# Nanobody variants against toxin RelG

Target, toxin RelG from Actinomycetes: MTSNEPYQVRFQSAARRAISQRLPESVAAAVLEFCAGTLAANPYRVGRCLFGPLTGCHGARRGTYRIIYRIEENTHTVHVLDVDHRADIYRSS

Starting nanobody (numbered sequentially): QVQLVESGGGLVQAGGSLRLSCAASGFTLRSAITHWYRQAPGKEREWVAAILSSGSFIHYADSVKGRFTISRDNAKNTVYLQMNSLKPEDTAVYYCNVGKFTIRRLYENYWGQGTQVTVSS

Folding the sequences together gives this model.
Amino acid sequence: MTSNEPYQVRFQSAARRAISQRLPESVAAAVLEFCAGTLAANPYRVGRCLFGPLTGCHGARRGTYRIIYRIEENTHTVHVLDVDHRADIYRSS
Amino acid sequence: QVQLVESGGGLVQAGGSLRLSCAASGFTLRSAITHWYRQAPGKEREWVAAILSSGSFIHYADSVKGRFTISRDNAKNTVYLQMNSLKPEDTAVYYCNVGKFTIRRLYENYWGQGTQVTVSS
């Protein structure tokens, strides 16, 4: 019964800016590949719920980067909200 | 321009095999995820399988797992769906969908026109 179809992935404005402007090209490419594959396949497993100002979102850690996303079940979509590249972010989830 | 062409469909007896191809032109399949979908008459489109161009990610729908194998040939810019042990229930139009991720557009989906697979008993 249960479909294991990967989620559709959409990028919001902050994530788009990070990928297109702030991140080195090799990092941006790796983030995109992760989002299209592993993240889309099981967004609940690869990340964890966030708290505080990011309540309702999830974060998946890749090296010193964190992909911040929200899962919309009604449309089977992962909305990638931002990509952070700061060491202190990993300590204050 | 960007174009996806499916091929390899046809009429086959139950228990037989077919190999579908999805060939891309106007872009490379690098940094892309390729899906196969199928749609039988009067039914909703059903996801079948997915492969990431790097080969690091492959997933199958439960209904085809163990019978279908998705693969890619990056040199030919083509993704394949090997369908074994075919059943009449596999009769459908099979569609290729490519999710291409680029820094400029980030993530876009492209669809092929489909190829008919008919499995007779």

All structures, and every verdict on whether binding rises, falls or holds, are computed rather than measured.

## The binder's faces toward target Pro6 and the helices

His35Gln replaces a binder ring that rests against target Pro6. Binding is evaluated against the template, the best design so far, and the swap is predicted to hurt. No reliable pose emerges; a flexible amide may cover proline less well than a ring.

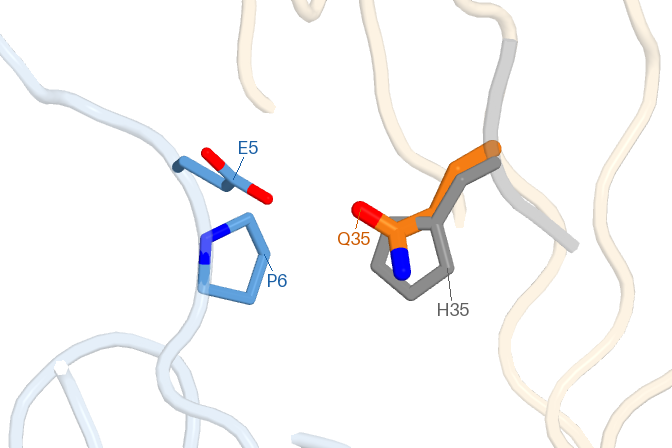
His35Gln near target Glu5 and Pro6, with the old side chain gray, the new one orange and target residues blue. Throughout, dashed lines are the polar contacts of just the one model drawn; a bond that most other predictions lack is treated as absent in the text.

Ile33Pro changes the CDR1 residue lying against target Ala36. This variant seems, in the model, to bind less strongly than the template. Its placement is uncertain, perhaps because proline shortens the side chain and constrains the backbone.

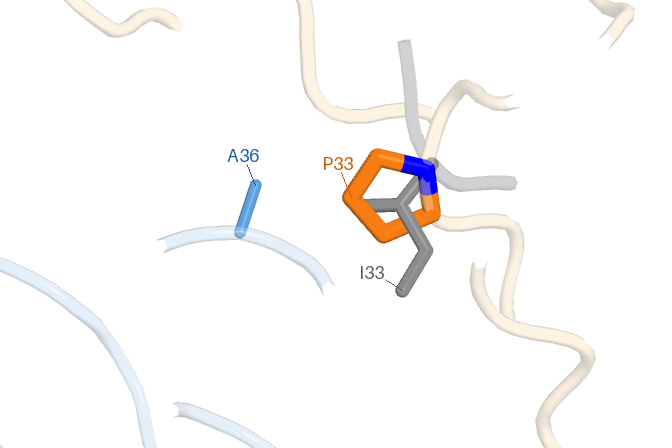
Ile33Pro near target Ala36.

Leu52His/Ile103Met alters a CDR2 contact with target Glu33 and a CDR3 contact with target Ser20, Glu25 and Ala28. With both in place, predicted binding is far weaker. There is no trustworthy pose, and neither swap can be blamed alone.

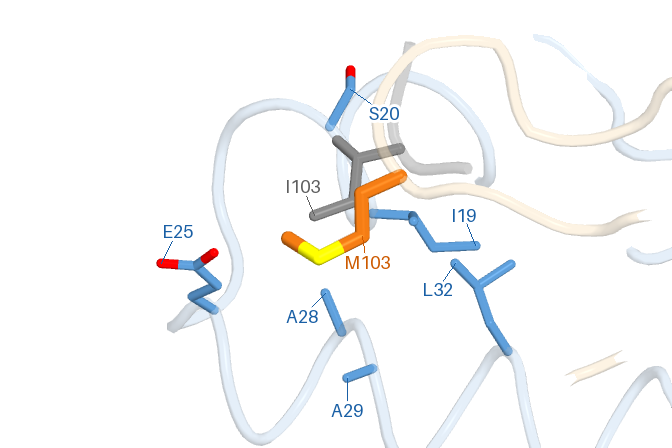
Ile103Met among target Ile19, Ser20, Glu25, Ala28, Ala29 and Leu32.

Thr102Ser removes a methyl from a CDR3 residue that only grazes target Leu32. On evaluation, it greatly helps predicted binding and becomes the template. Ser102 still grazes that leucine, while binder Ser56 gains a hydrogen bond to target Glu33. Losing the branch may let the loop settle more comfortably.

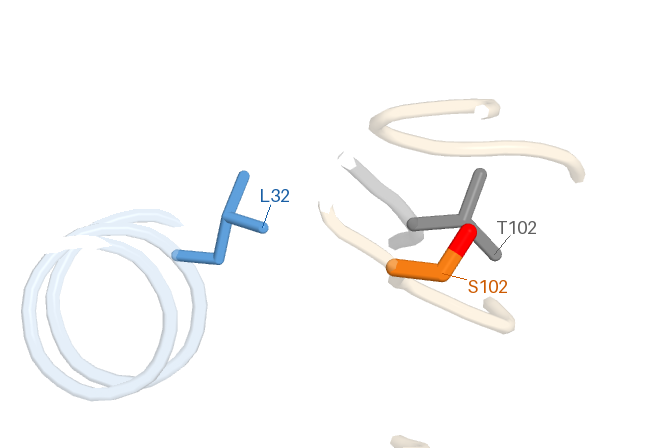
Thr102Ser near target Leu32.

Ile33Leu moves the branch of the side chain resting on target Ala36. The variant appears to bind less strongly in the model. Leucine only brushes the alanine, suggesting that shape matters as well as hydrophobicity.

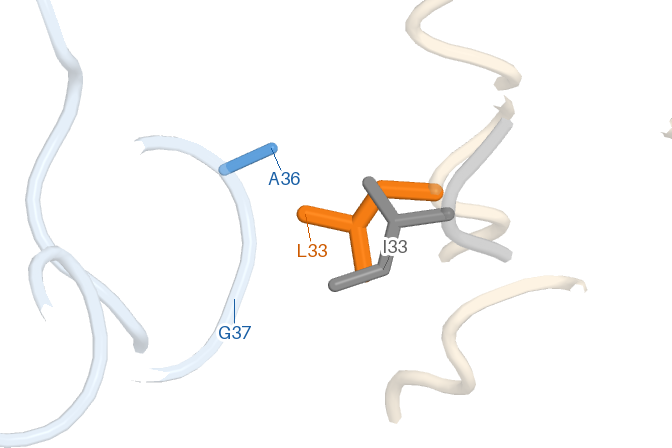
Ile33Leu near target Ala36 and Gly37.

## CDR3 between the target's strand and helix

Gly99Asn adds a side chain where the binder has no steady target contact. With it, predicted binding is far weaker. Asn99 skims target Gln8. Binder Phe101 gains target Val9 and Phe11 but leaves Glu33, which also loses its bond to binder Ser56. The added bulk may displace the loop.

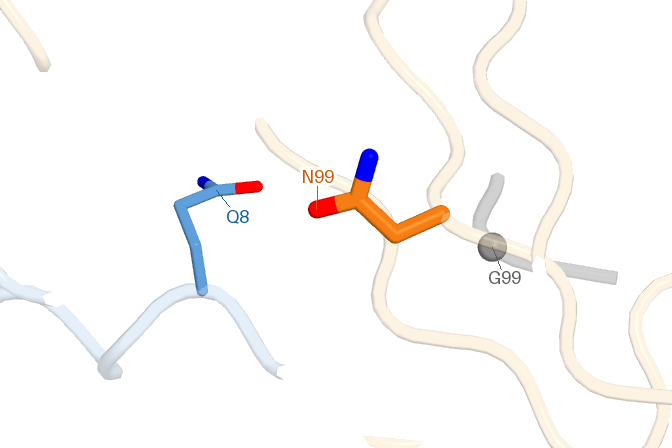
Gly99Asn near target Gln8.

Gly99Asn/Phe101Tyr pairs that swap with a hydroxyl on the ring contacting target Leu32, Glu33 and Ala36. The pair is computed to help binding and is carried forward. Tyr101 keeps those contacts, Asn99 makes no lasting ones, and the Ser56 bond disappears. Binder Tyr107 now meets target Val9 and Phe11 and hydrogen-bonds to the Leu32 backbone. Since Asn99 alone does poorly, tyrosine makes the difference in this background, possibly by reseating the loop.

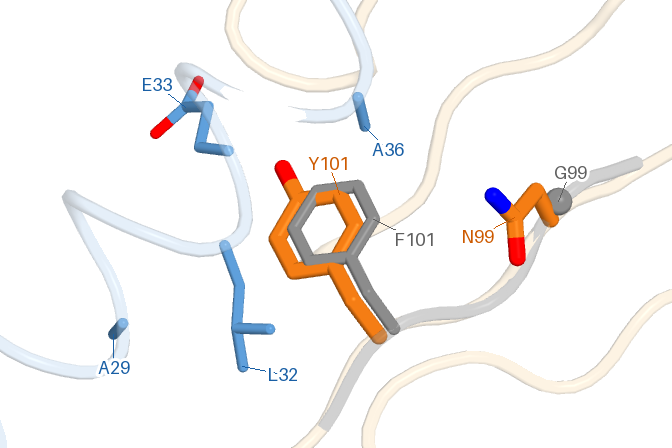
Gly99Asn/Phe101Tyr, with target Ala29, Leu32, Glu33 and Ala36.

Ser102Thr restores the methyl at the binder's glancing contact with target Leu32. This variant seems to bind far less strongly, by prediction. That contact is unchanged, but binder Ile33 loses target Ala36 and binder His59 loses target Pro6. Serine wins in both backgrounds, probably through loop shape.

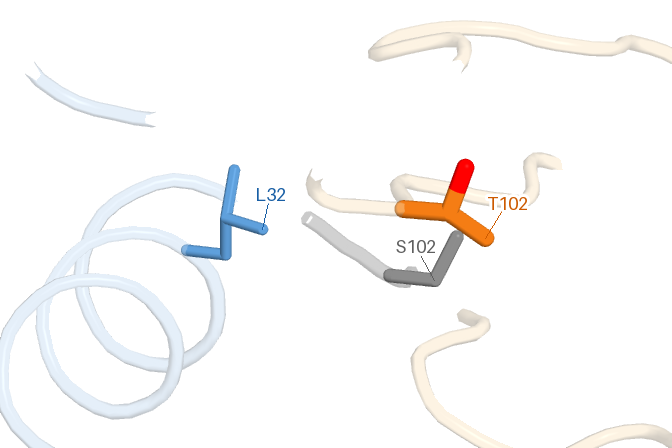
Ser102Thr near target Leu32.

## Around target Pro6 and Ala36

Ile33Val shortens the side chain against target Ala36. With valine in place, modelled binding is weaker. The alanine contact survives, but binder Leu52 and Ser54 lose target Glu33, with Leu52 turning to target Pro6 and Ala41. Isoleucine's extra carbon may help position the neighboring loop.

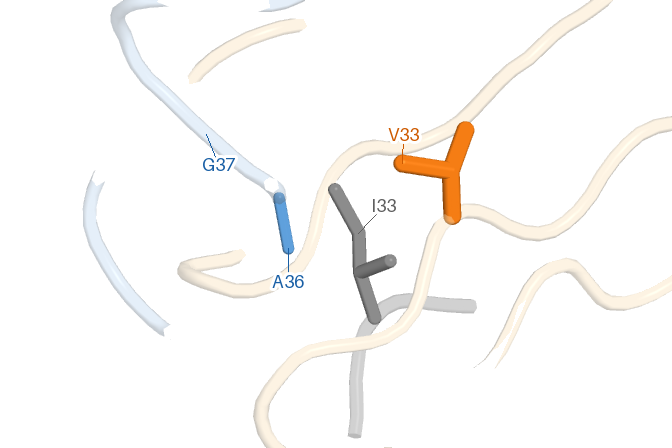
Ile33Val near target Ala36 and Gly37.

His35Ile/Ser54Gly replaces the ring on target Pro6 and the hydroxyl bonded to target Glu33. The pair is evaluated as hurting predicted binding. Ile35 still meets the proline, but Gly54 has no stable contact, the pose moves, and binder Tyr60 loses its backbone hydrogen bond to target Asn4. Either swap could be responsible.

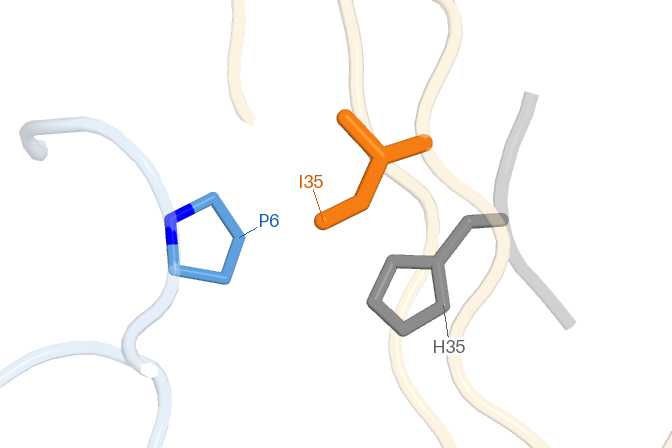
His35Ile near target Pro6.

Ile33Ser puts a small polar group at the contact with target Ala36. The model suggests that this variant binds far less strongly. Serine hardly reaches the alanine, and binder Leu52 loses target Glu33. A hydroxyl is probably poor cover for this nonpolar spot.

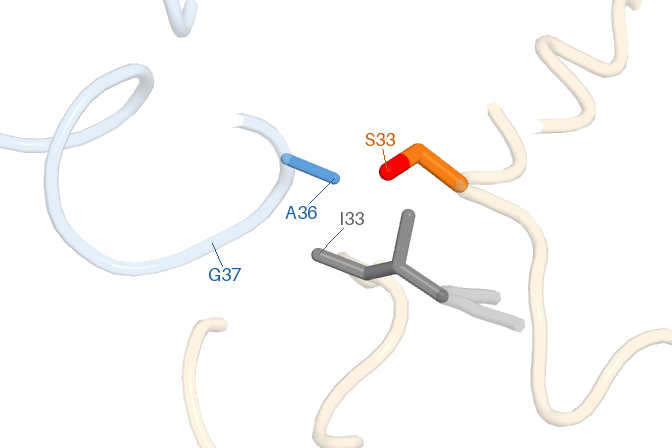
Ile33Ser near target Ala36 and Gly37.

His59Gln changes a CDR2 residue that hydrogen-bonds to the target's Asn4 backbone and lies against Asn4, Pro6 and Ala41. With glutamine there, expected binding is far weaker. Only a faint touch on Asn4 remains, and binder Phe57 loses target Gly37 and Thr38. Histidine likely supplies a flat surface and a well-aimed polar group together.

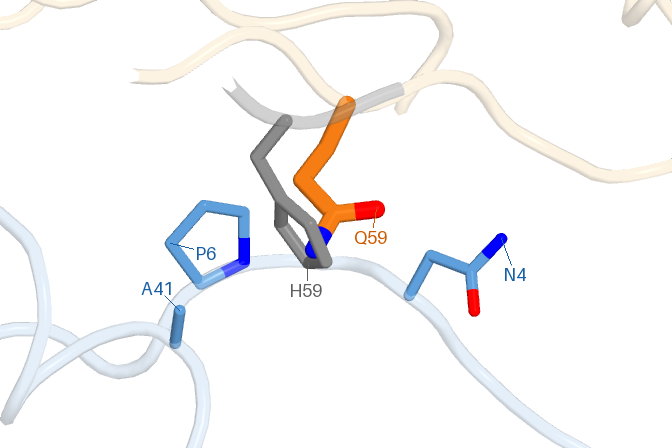
His59Gln near target Asn4, Pro6 and Ala41.

His35Tyr enlarges the ring against target Pro6. On evaluation, it neither helps nor hurts predicted binding, so His35 stays. Tyrosine keeps the contact, consistent with the general affinity of aromatic rings for proline.

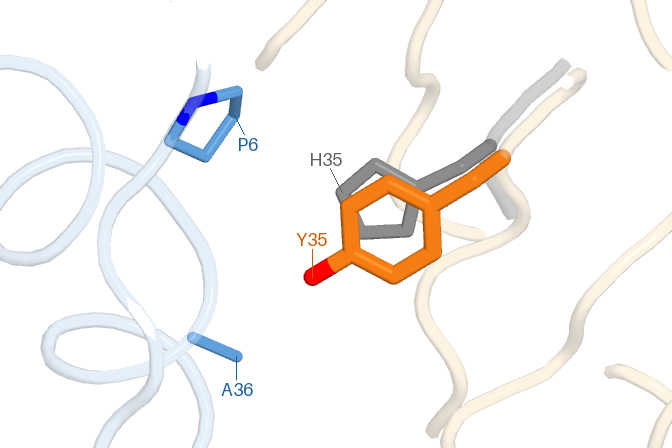
His35Tyr near target Pro6 and Ala36.

## The loops around target Glu33

Tyr101Val removes the ring spanning target Leu32, Glu33 and Ala36. This variant seems to bind far less strongly in the calculation. No dependable pose is found; valine is probably too short to cover this stretch of helix.

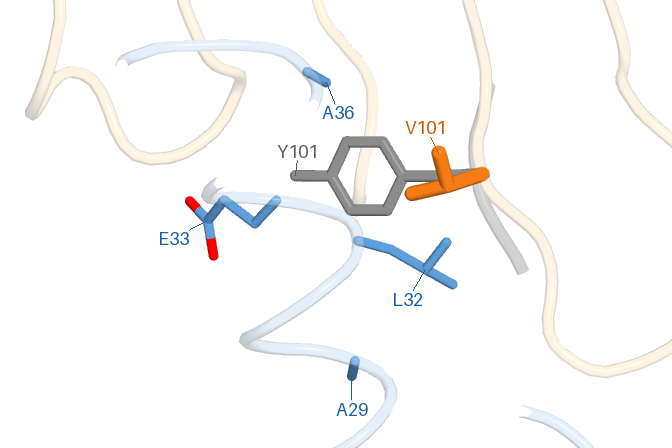
Tyr101Val laid onto the earlier design's pose, with target Ala29, Leu32, Glu33 and Ala36.

Leu52Gly deletes a side chain pressed against target Glu33. With it in place, predicted binding is stronger, and this becomes the template. Gly52 only skims target Ala36, but the pose shifts. Binder Ser31 replaces Ser54 in bonding to target Glu33, while binder Trp47 reaches target Thr2 and binder Ala50 meets target Pro6. Removing bulk may let the surrounding surface seat better.

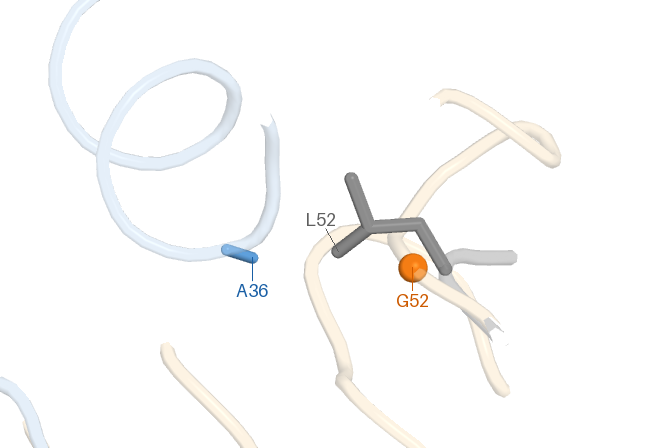
Leu52Gly near target Ala36, with the old binder laid onto the new pose.

Tyr101Phe removes a hydroxyl from a residue that now hydrogen-bonds to the target's Val9 backbone and contacts Val9, Phe11, Leu32 and Ala36. Computed binding is neither helped nor hurt, and Tyr101 stays. Phenylalanine keeps the nonpolar contacts, though the Val9 bond goes, as does binder Tyr107's bond to target Gln8. In this pose the ring appears to matter most.

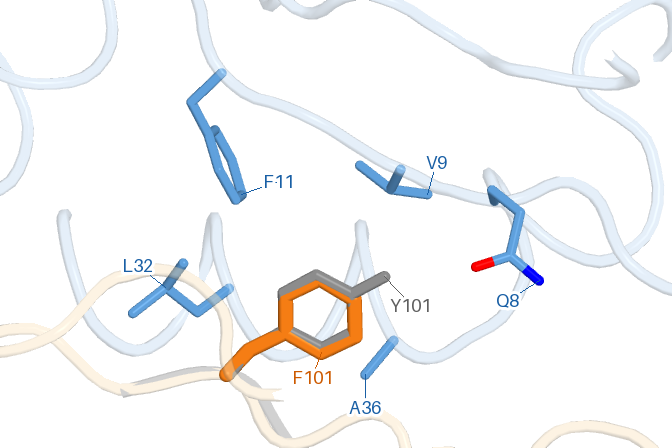
Tyr101Phe among target Gln8, Val9, Phe11, Leu32 and Ala36.

Ala32Gly/Tyr107Phe trims a residue grazing target Ala36 and another that hydrogen-bonds to target Gln8 and rests on Arg10. The variant appears, by prediction, to bind far less strongly. Gly32 loses contact, and Phe107 moves to target Val9, Phe11, Leu32, Cys35 and Ala36. The pose changes, breaking bonds from binder Ser31 to target Glu33 and binder Tyr37 to target Glu5. The new burial apparently fails to compensate, though the swaps cannot be separated.

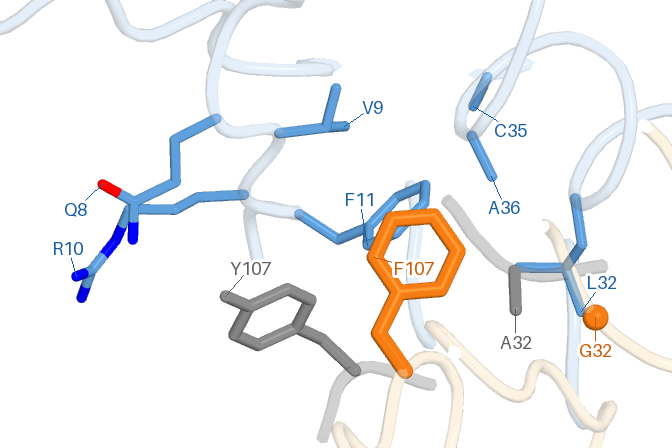
Ala32Gly/Tyr107Phe, with target Gln8, Val9, Arg10, Phe11, Leu32, Cys35 and Ala36.

## The target helix from Ala36 onward

Ser56Leu enlarges a CDR2 residue that lightly touches target Ala36, Gly37 and Thr38. With leucine in place, modelled binding is far weaker. It finds no steady partner, while binder Ser53 stops resting on target Ala36 and binder His59 leaves target Ala41. There may be too little room beside the helix.

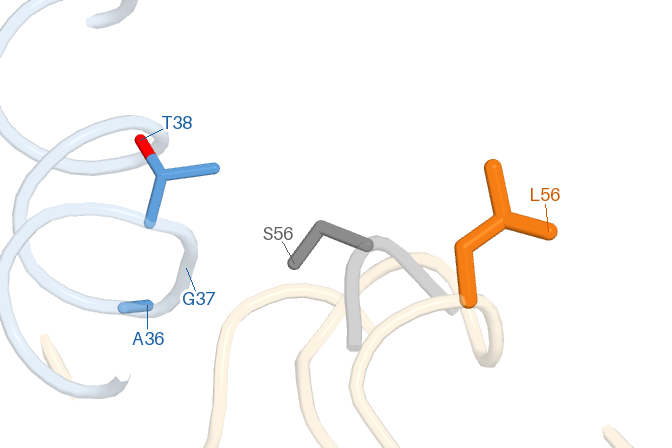
Ser56Leu near target Ala36, Gly37 and Thr38.

Ile33Leu revisits the contact with target Ala36 in the current template. On evaluation, it greatly hurts predicted binding. Leucine merely brushes target Pro6 and Ala36. Binder Ser31 loses its bond to target Glu33, and binder Ser53 its backbone bond to target Ala36. Again, isoleucine's shape seems to support its neighbors.

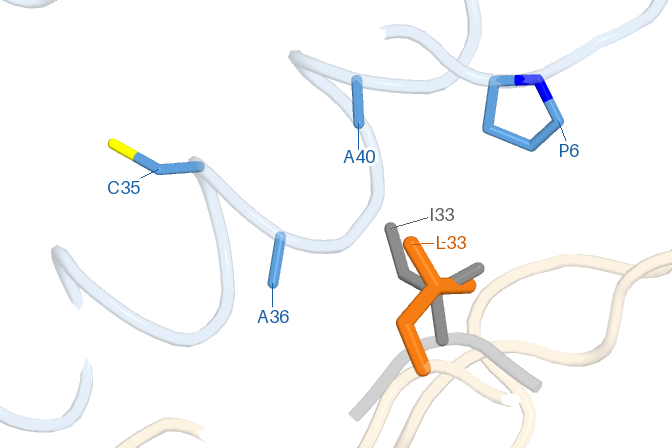
Ile33Leu near target Pro6, Cys35, Ala36 and Ala40.

## What RelG wants from a binder

The best design carries Leu52Gly/Gly99Asn/Phe101Tyr/Thr102Ser and is predicted to bind far better than the start, with a confidently modelled interface.

Final sequence: QVQLVESGGGLVQAGGSLRLSCAASGFTLRSAITHWYRQAPGKEREWVAAIGSSGSFIHYADSVKGRFTISRDNAKNTVYLQMNSLKPEDTAVYYCNVNKYSIRRLYENYWGQGTQVTVSS

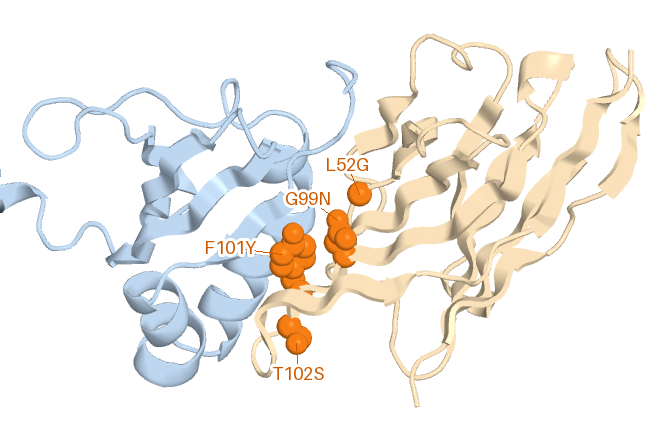
The final complex, with the target pale blue, the binder pale orange and side chains that differ from the start as orange spheres.

The predictions favor isoleucine at binder position 33 against target Ala36, and an aromatic ring at 101 across target Val9, Phe11, Leu32 and Ala36. Target Pro6 suits histidine or tyrosine at binder position 35, while histidine is preferred over glutamine at 59, beside target Asn4 and Ala41. Small residues are favored at binder positions 52 (glycine), 56 and 102 (serine).

In the final model, binder Ile103 and Leu106 add nonpolar cover near target Leu32 and Phe11, respectively. Polar partners complete the interface: binder Arg30 forms a salt bridge with target Glu33, which also bonds to binder Ser31 and Ser53. Binder Tyr37 bonds to target Glu5, binder Tyr60 and Asp62 to target Asn4, and binder Tyr107 to target Gln8. Most of these contacts are not tested individually.

The predictions argue against reshaping Ile33, giving up the rings at 35, 59 or 101, adding bulk at 56 or 102, and introducing Asn99 on its own.